A tryptophan on a helix of DksA, the RNA polymerase-binding transcription factor of Pseudomonadota, is the landmark of this target site. Around it lie hydrophobic and charged helical surfaces and a loop with accessible backbone. The binder is a 115-residue nanobody. Nothing here comes from an experiment: structures and binding outcomes alike are computed.

Target sequence: MSPLQLEYFRQQLLQWREDLVEESKQTIENLKDEVRDVGDEAERATRETENSLELRTRDRYRKLISKIDSTLKRVDSGDYGYCVDTGEEIGLDRLSARLTAERTLDAQERWEHLQKQMGD

Starting nanobody: QVQLVESGGGLVQAGGSLRLSCAASGFTVRVYPMYWYRQAPGKEREWVAAIWPGEGATEYADSVKGRFTISRDNAKNTVYLQMNSLKPEDTAVYYCYVEMDPDYWGQGTQVTVSA

Numbering runs sequentially along each chain, not by an antibody scheme. Target residues are marked as such, and all others belong to the binder. Each design is made from, and compared with, the incumbent, meaning the best design so far.

Problem: Should Pro33→Phe be considered a gain-of-binding variant?

Solution: No, it is predicted to lose binding badly. Pro33 in CDR1 rests against target Trp16, whereas the phenylalanine design cannot be placed reliably. A large ring may not fit beside the tryptophan, and proline stays.

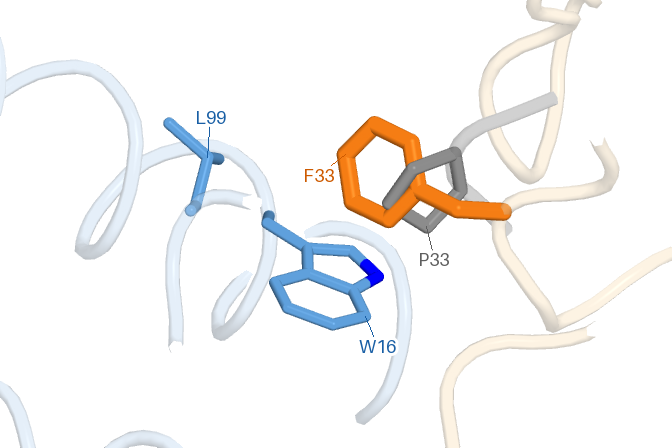
Pro33→Phe beside target Trp16 and Leu99, with the old side chain gray, the new one orange and target residues blue. Dashes in these pictures mark polar contacts in a single prediction; some don't hold up in repeat predictions, and the text doesn't count them.

Problem: What is the expected binding outcome of Glu99→Leu?

Solution: Binding is expected to diminish greatly. Glu99 in CDR3 touches target Trp16, Arg98 and Leu99, and hydrogen-bonds to target Thr100 and the loop backbone. Leucine's side chain cannot make those bonds, which may explain why no dependable binding mode emerges. Glutamate stays.

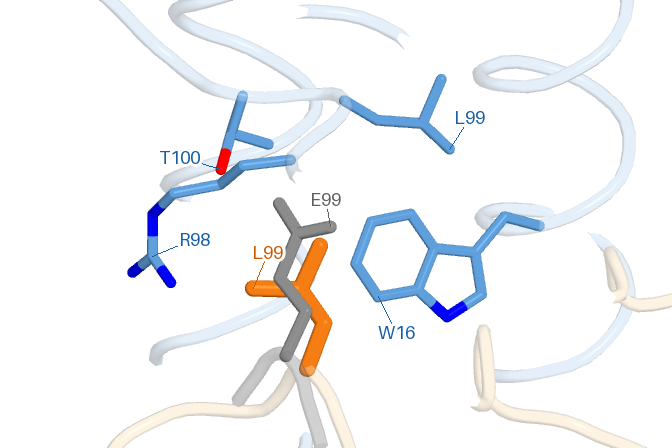
Glu99→Leu with target Trp16, Arg98, Leu99 and Thr100.

Problem: Does Pro33→Arg weaken or strengthen the binder's grip?

Solution: It weakens the predicted grip severely and is dropped. Proline's contact with target Trp16 gives way to an uncertain placement. Arginine and phenylalanine differ in chemistry but share bulk, suggesting that space is limited here.

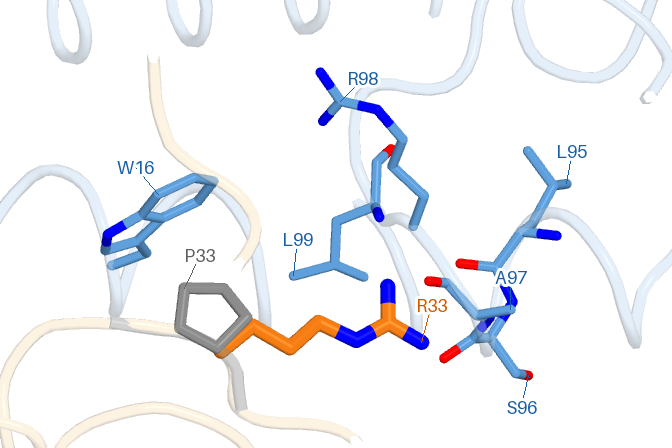
Pro33→Arg overlaid on the earlier pose, near target Trp16 and Leu95 through Leu99.

Problem: How would you summarise the binding consequence of Glu59→Gly?

Solution: Reduced binding is predicted, so glutamate remains. Glu59 in CDR2 lies against target Tyr8 and Ser96 and hydrogen-bonds to that tyrosine. Glycine, lacking a side chain, holds no lasting contact. Binder Tyr35, Trp52 and Met100 also lose interactions, so the loosening seems to spread.

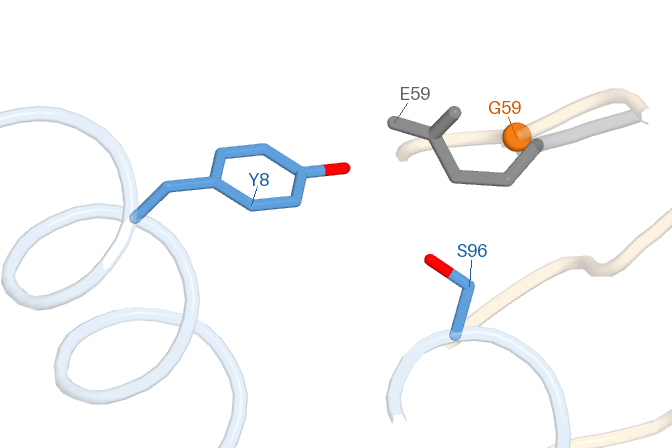
Glu59→Gly with target Tyr8 and Ser96.

Problem: Should I expect Tyr35→Val to leave binding intact, or change it?

Solution: Expect a large change for the worse. Tyr35 in CDR1 touches target Ala97 and Arg98 and bonds to the backbone of target Leu99; valine reaches only the alanine. Framework Tyr37 also loses its hydrogen bond to the backbone of target Ala97, suggesting that the ring helps seat its neighbours. Tyrosine stays.

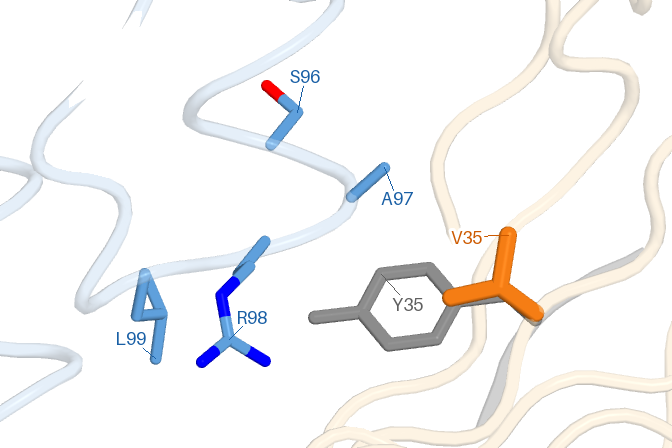
Tyr35→Val with target Ser96, Ala97, Arg98 and Leu99.

Problem: Is Val31→Ile a gain-of-binding variant?

Solution: No, it is predicted to be neutral. This CDR1 position bonds to target Trp16 through its backbone, which either residue can do. Isoleucine trades target Leu20 for target Tyr61, while binder Tyr32 loses touch with that tyrosine. The incumbent stands.

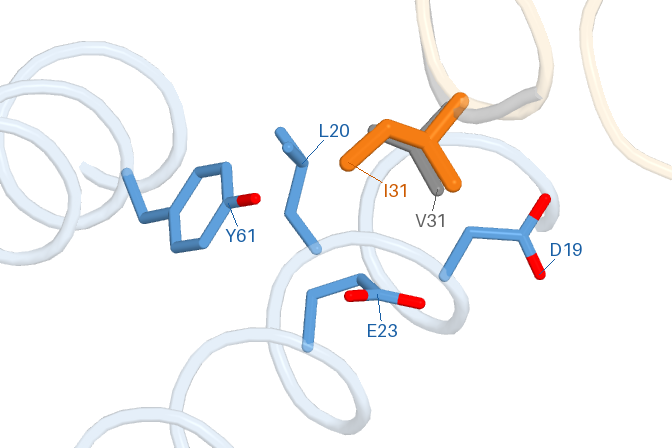
Val31→Ile with target Asp19, Leu20, Glu23 and Tyr61.

Problem: What binding outcome is expected of Asp101→Leu?

Solution: Improved binding is predicted. Asp101 in CDR3 only grazes the target, whereas leucine settles against target Lys63, Leu64 and Lys67. Lysines have long hydrocarbon stems, so this positive patch plausibly welcomes a hydrophobic partner. Binder Tyr32 and Pro33 gain contact with target Leu20 and Leu99 respectively. Despite losses that include Arg30's salt bridge to target Glu23, this becomes the incumbent.

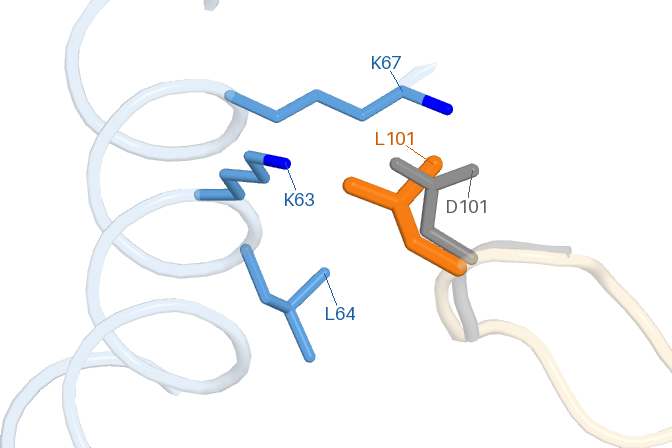
Asp101→Leu with target Lys63, Leu64 and Lys67.

Problem: Could you advise whether Trp52→Tyr/Asp103→Glu weakens or strengthens the grip?

Solution: It strengthens the modelled grip, and both substitutions carry forward. Tyr52 in CDR2 preserves tryptophan's contacts with target Tyr8, Gln12, Ser96 and Leu99, adding a hydrogen bond to that serine's backbone. Glu103 in CDR3 keeps the salt bridge to target Arg98, and Thr28 gains a bond to target Glu23. Either substitution, or both, could be responsible.

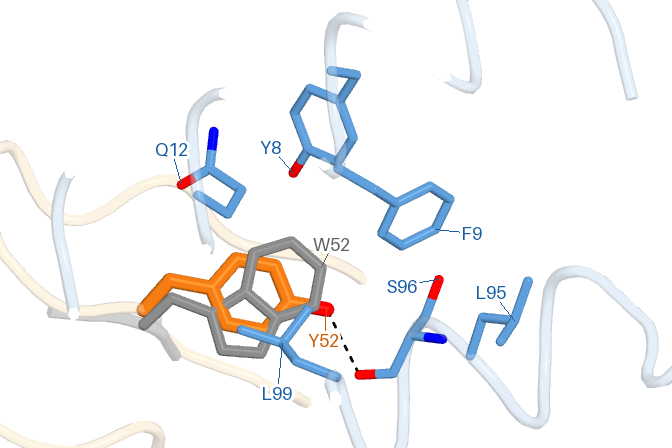
Trp52→Tyr with target Tyr8, Gln12, Ser96 and Leu99.

Problem: What, in brief, is the binding consequence of Tyr97→Arg?

Solution: Enhanced binding is predicted, making this the incumbent. The binder's CDR3 residue exchanges a hydrogen bond to target Arg98 for one to the backbone of target Ala97. That bond may help, but the contacts do not fully explain the gain: two positive charges now sit close together, Thr28 loses its bond, and Tyr35 lets go of target Arg98 and Leu99.

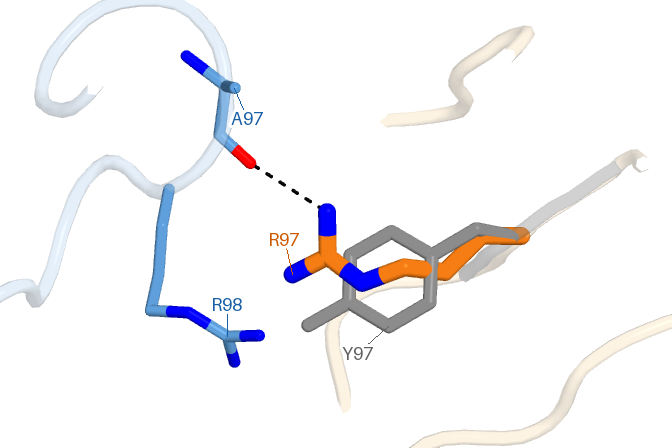
Tyr97→Arg with target Ala97 and Arg98.

Problem: Will Tyr32→Val/Gly54→Tyr leave binding intact, or change it?

Solution: Predicted binding changes greatly for the worse, and the pair is discarded. The nanobody adopts a different pose. In CDR1, Tyr32 touches target Leu20 and Leu64 and bonds to target Glu23, while valine meets only target Tyr61. In CDR2, Gly54's backbone bond to target Asp19 gives way to a tyrosine that bonds to the same residue and touches target Trp16. Neither substitution can be blamed alone.

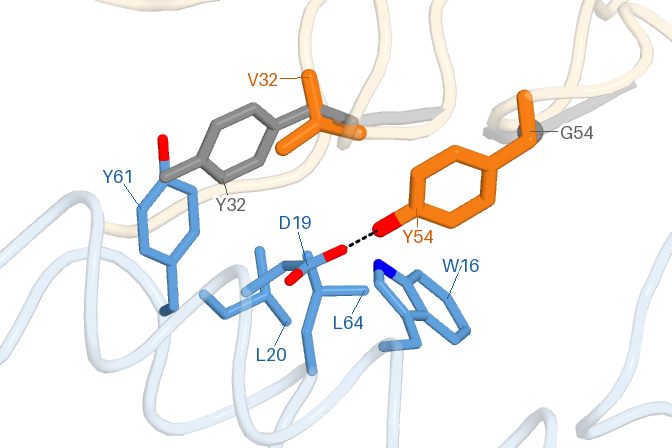
Tyr32→Val/Gly54→Tyr, the old binder overlaid on the new pose, with target Trp16, Asp19, Leu20, Tyr61 and Leu64.

Problem: Should Tyr35→Lys count as a gain-of-binding variant?

Solution: No, a heavy loss is predicted. The incumbent's Tyr35 now touches only target Ala97, yet lysine leaves no trustworthy complex. A flexible, charged chain probably cannot supply the ring's support, so tyrosine stays.

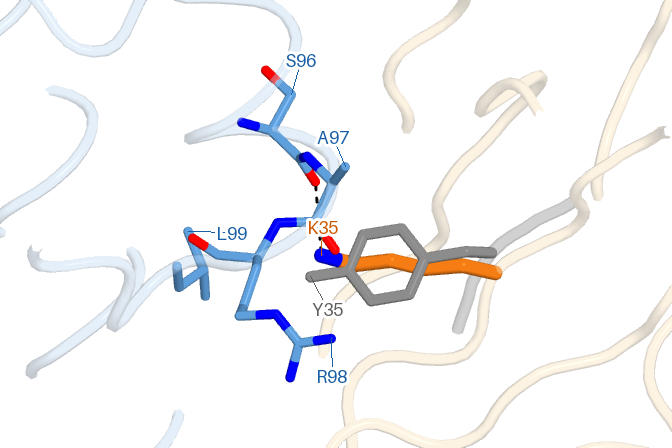
Tyr35→Lys with target Ser96, Ala97, Arg98 and Leu99.

Problem: What is the expected outcome of Tyr35→Gln/Pro53→Asn?

Solution: Diminished binding is expected, and neither is kept. Gln35 still touches target Ala97 and adds a bond to its backbone. Asn53 in CDR2 retains proline's contact with target Trp16 and bonds to target Asp19. However, Tyr32 and Tyr37 lose their hydrogen bonds and Pro33 parts from target Leu99, which may outweigh the additions.

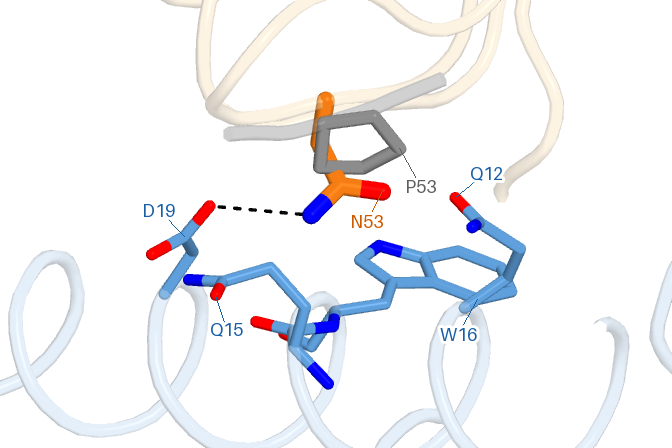
Pro53→Asn with target Gln12, Gln15, Trp16 and Asp19.

Problem: Does Leu101→Ile/Glu103→Asp weaken or strengthen the grip?

Solution: Neither, the computed grip is essentially unchanged. Isoleucine covers target Lys63, Leu64 and Lys67 as leucine does, and aspartate keeps the salt bridge to target Arg98. Chemical class seems to matter more than exact shape here. The incumbent remains.

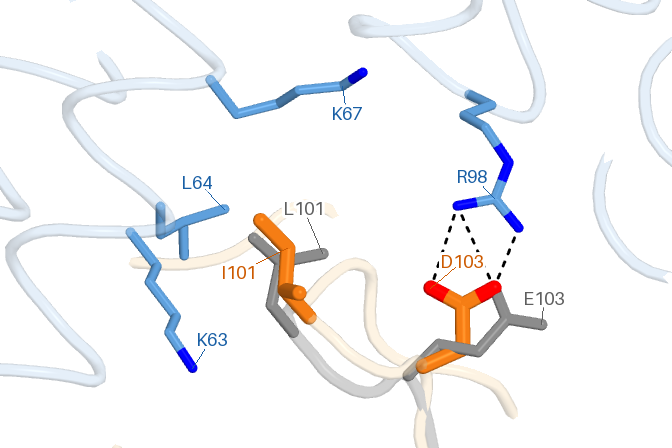
Leu101→Ile/Glu103→Asp with target Lys63, Leu64, Lys67 and Arg98.

Problem: How would you sum up the binding consequence of Thr28→Lys/Tyr32→Gln?

Solution: Reduced binding is predicted, so both are dropped. Thr28 in CDR1 scarcely reaches target Glu23, whereas Lys28 forms a salt bridge with it, as does Arg30. Gln32 bonds to target Trp16 but gives up tyrosine's contacts with target Leu20, Glu23 and Leu64. Added charge pairs may be poor compensation for aromatic packing, though the two effects cannot be separated.

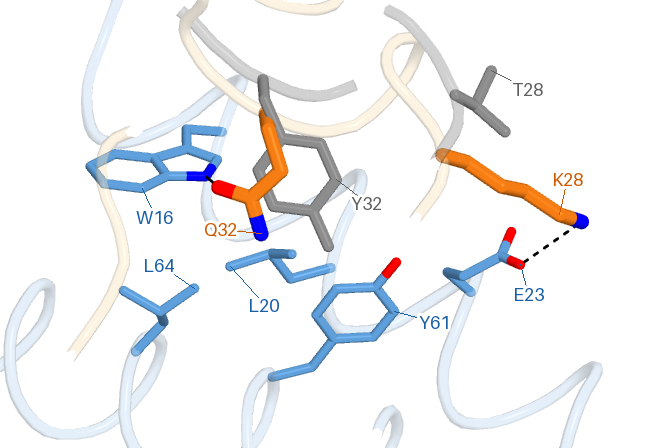
Thr28→Lys/Tyr32→Gln with target Trp16, Leu20, Glu23 and Leu64.

Problem: Should I expect Tyr32→Lys to preserve binding, or change it?

Solution: Expect it to become much worse. Tyrosine offers a ring to target Leu20 and Leu64 and a hydrogen bond to target Glu23; with lysine, the binder's position is uncertain. Lysine could in principle pair with the glutamate, so the missing ring is the likelier cause. Tyrosine stays.

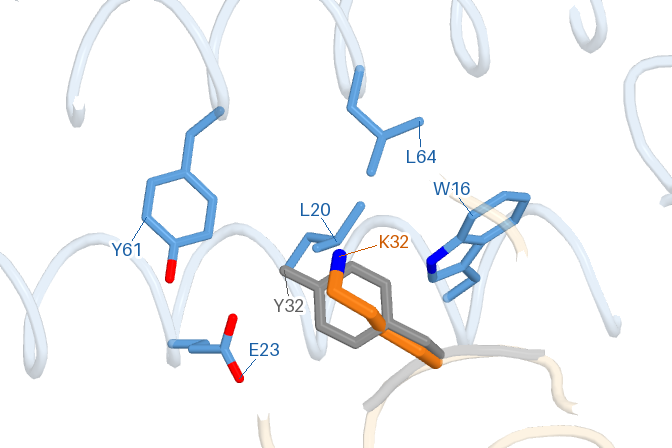
Tyr32→Lys overlaid on the earlier pose, with target Leu20, Glu23, Tyr61 and Leu64.

Problem: Is Pro33→His/Tyr35→Leu a gain-of-binding variant?

Solution: No, predicted binding falls sharply, and the incumbent holds. His33 keeps proline's contacts, reaches target Ala97 and bonds to the backbone of target Ser96, while Leu35 still touches target Ala97. Yet Tyr32 and Tyr37 lose their hydrogen bonds and Val31 leaves target Leu20. Either substitution may unsettle the surrounding fit.

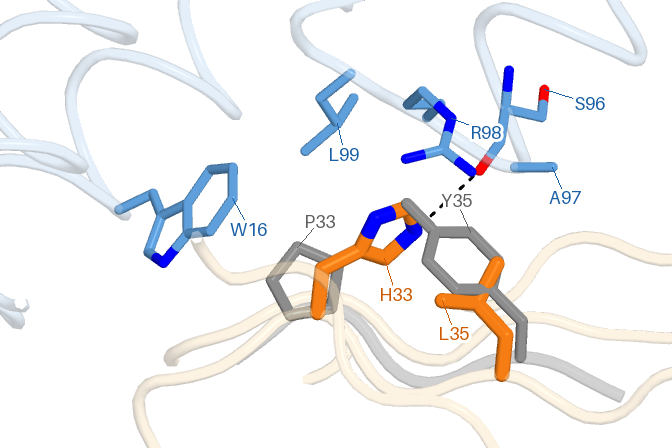
Pro33→His/Tyr35→Leu with target Trp16, Ser96, Ala97 and Leu99.

Problem: What outcome is expected of Val31→Ile in the present incumbent?

Solution: Binding is again predicted to be about the same. Isoleucine keeps valine's backbone bond to target Trp16 and its contacts with target Asp19, Leu20 and Glu23, though Tyr32 loses its hydrogen bond. The extra carbon brings no apparent benefit, and valine stays.

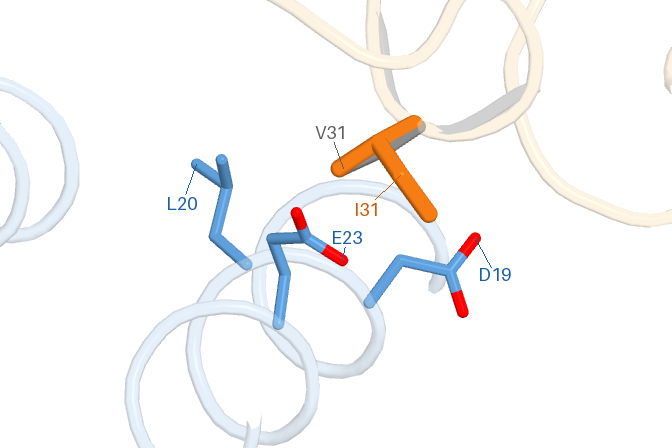
Val31→Ile with target Asp19, Leu20 and Glu23.

Problem: Would Tyr52→Asn/Glu99→Ser weaken or strengthen the grip?

Solution: It weakens the predicted grip drastically and is not kept. Tyr52 and Glu99 both combine packing with hydrogen bonds to the target's backbone, and their replacements yield no convincing complex. The shorter side chains probably lack the reach, but each one's share is unknown.

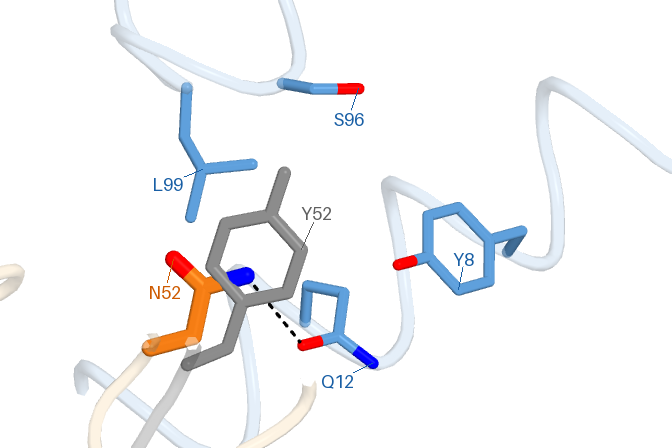
Tyr52→Asn with target Tyr8, Gln12, Ser96 and Leu99.

Problem: What, in short, is the binding consequence of Met100→Lys/Glu103→Asp?

Solution: Greatly reduced binding is predicted, and the incumbent stands. Met100 in CDR3 only brushes target Leu64 and Glu103 pairs with target Arg98, but the new design has no reliable placement. Because Asp103 is tolerated in earlier designs, suspicion falls on lysine, perhaps repelled by nearby target Arg60, although it is not tested alone.

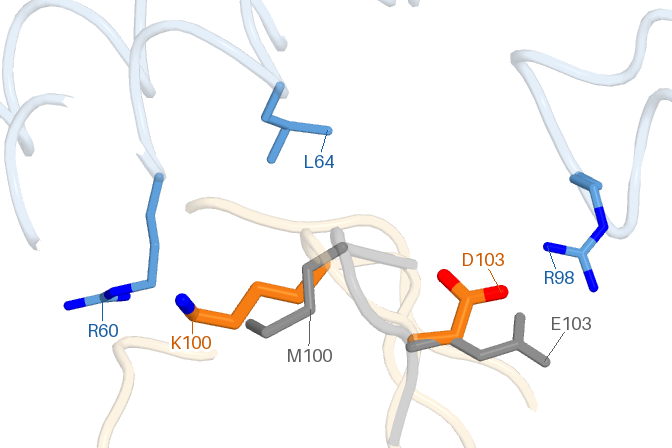
Met100→Lys/Glu103→Asp overlaid on the earlier pose, with target Arg60, Leu64 and Arg98.

The best design overall carries Trp52→Tyr/Tyr97→Arg/Asp101→Leu/Asp103→Glu. It is predicted to bind far better than the starting nanobody, with a confidently modelled interface.

Final sequence: QVQLVESGGGLVQAGGSLRLSCAASGFTVRVYPMYWYRQAPGKEREWVAAIYPGEGATEYADSVKGRFTISRDNAKNTVYLQMNSLKPEDTAVYYCRVEMLPEYWGQGTQVTVSA

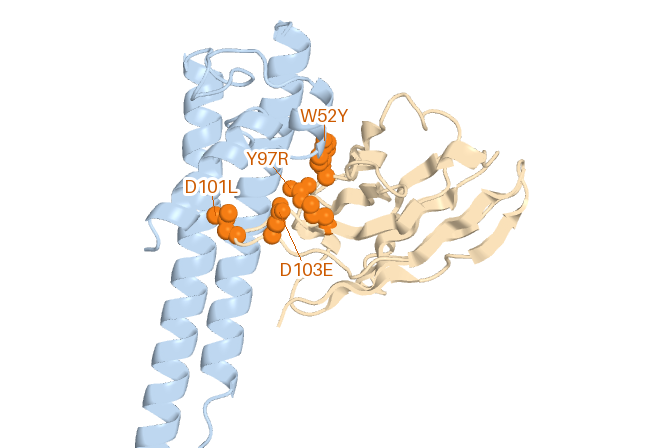
The final complex, with the target pale blue, the binder pale orange and side chains that differ from the start as orange spheres.

Against this target, the predictions favor compact binder residues around target Trp16 and Asp19: valine or isoleucine at 31, proline at 33 and 53, and glycine at 54, though the last two are only varied alongside other substitutions. They favor tyrosine at 32 to span target Leu20 and Leu64, and leucine or isoleucine at 101 against target Lys63, Leu64 and Lys67.

Along target Ser96 to Thr100, they favor aromatic packing from Tyr35, Trp47 and Tyr52, with hydrogen bonds to the target's backbone from Tyr37, Tyr52, Arg97 and Glu99. Glutamate at 59 holds target Tyr8, and either acidic residue at 103 pairs with target Arg98.

The predictions argue against bulk at 33, removing the rings at 32 and 35, giving up the glutamates at 59 and 99, and probably positive charge at 100. They also caution against adding hydrogen bonds or salt bridges at the expense of the surrounding fit.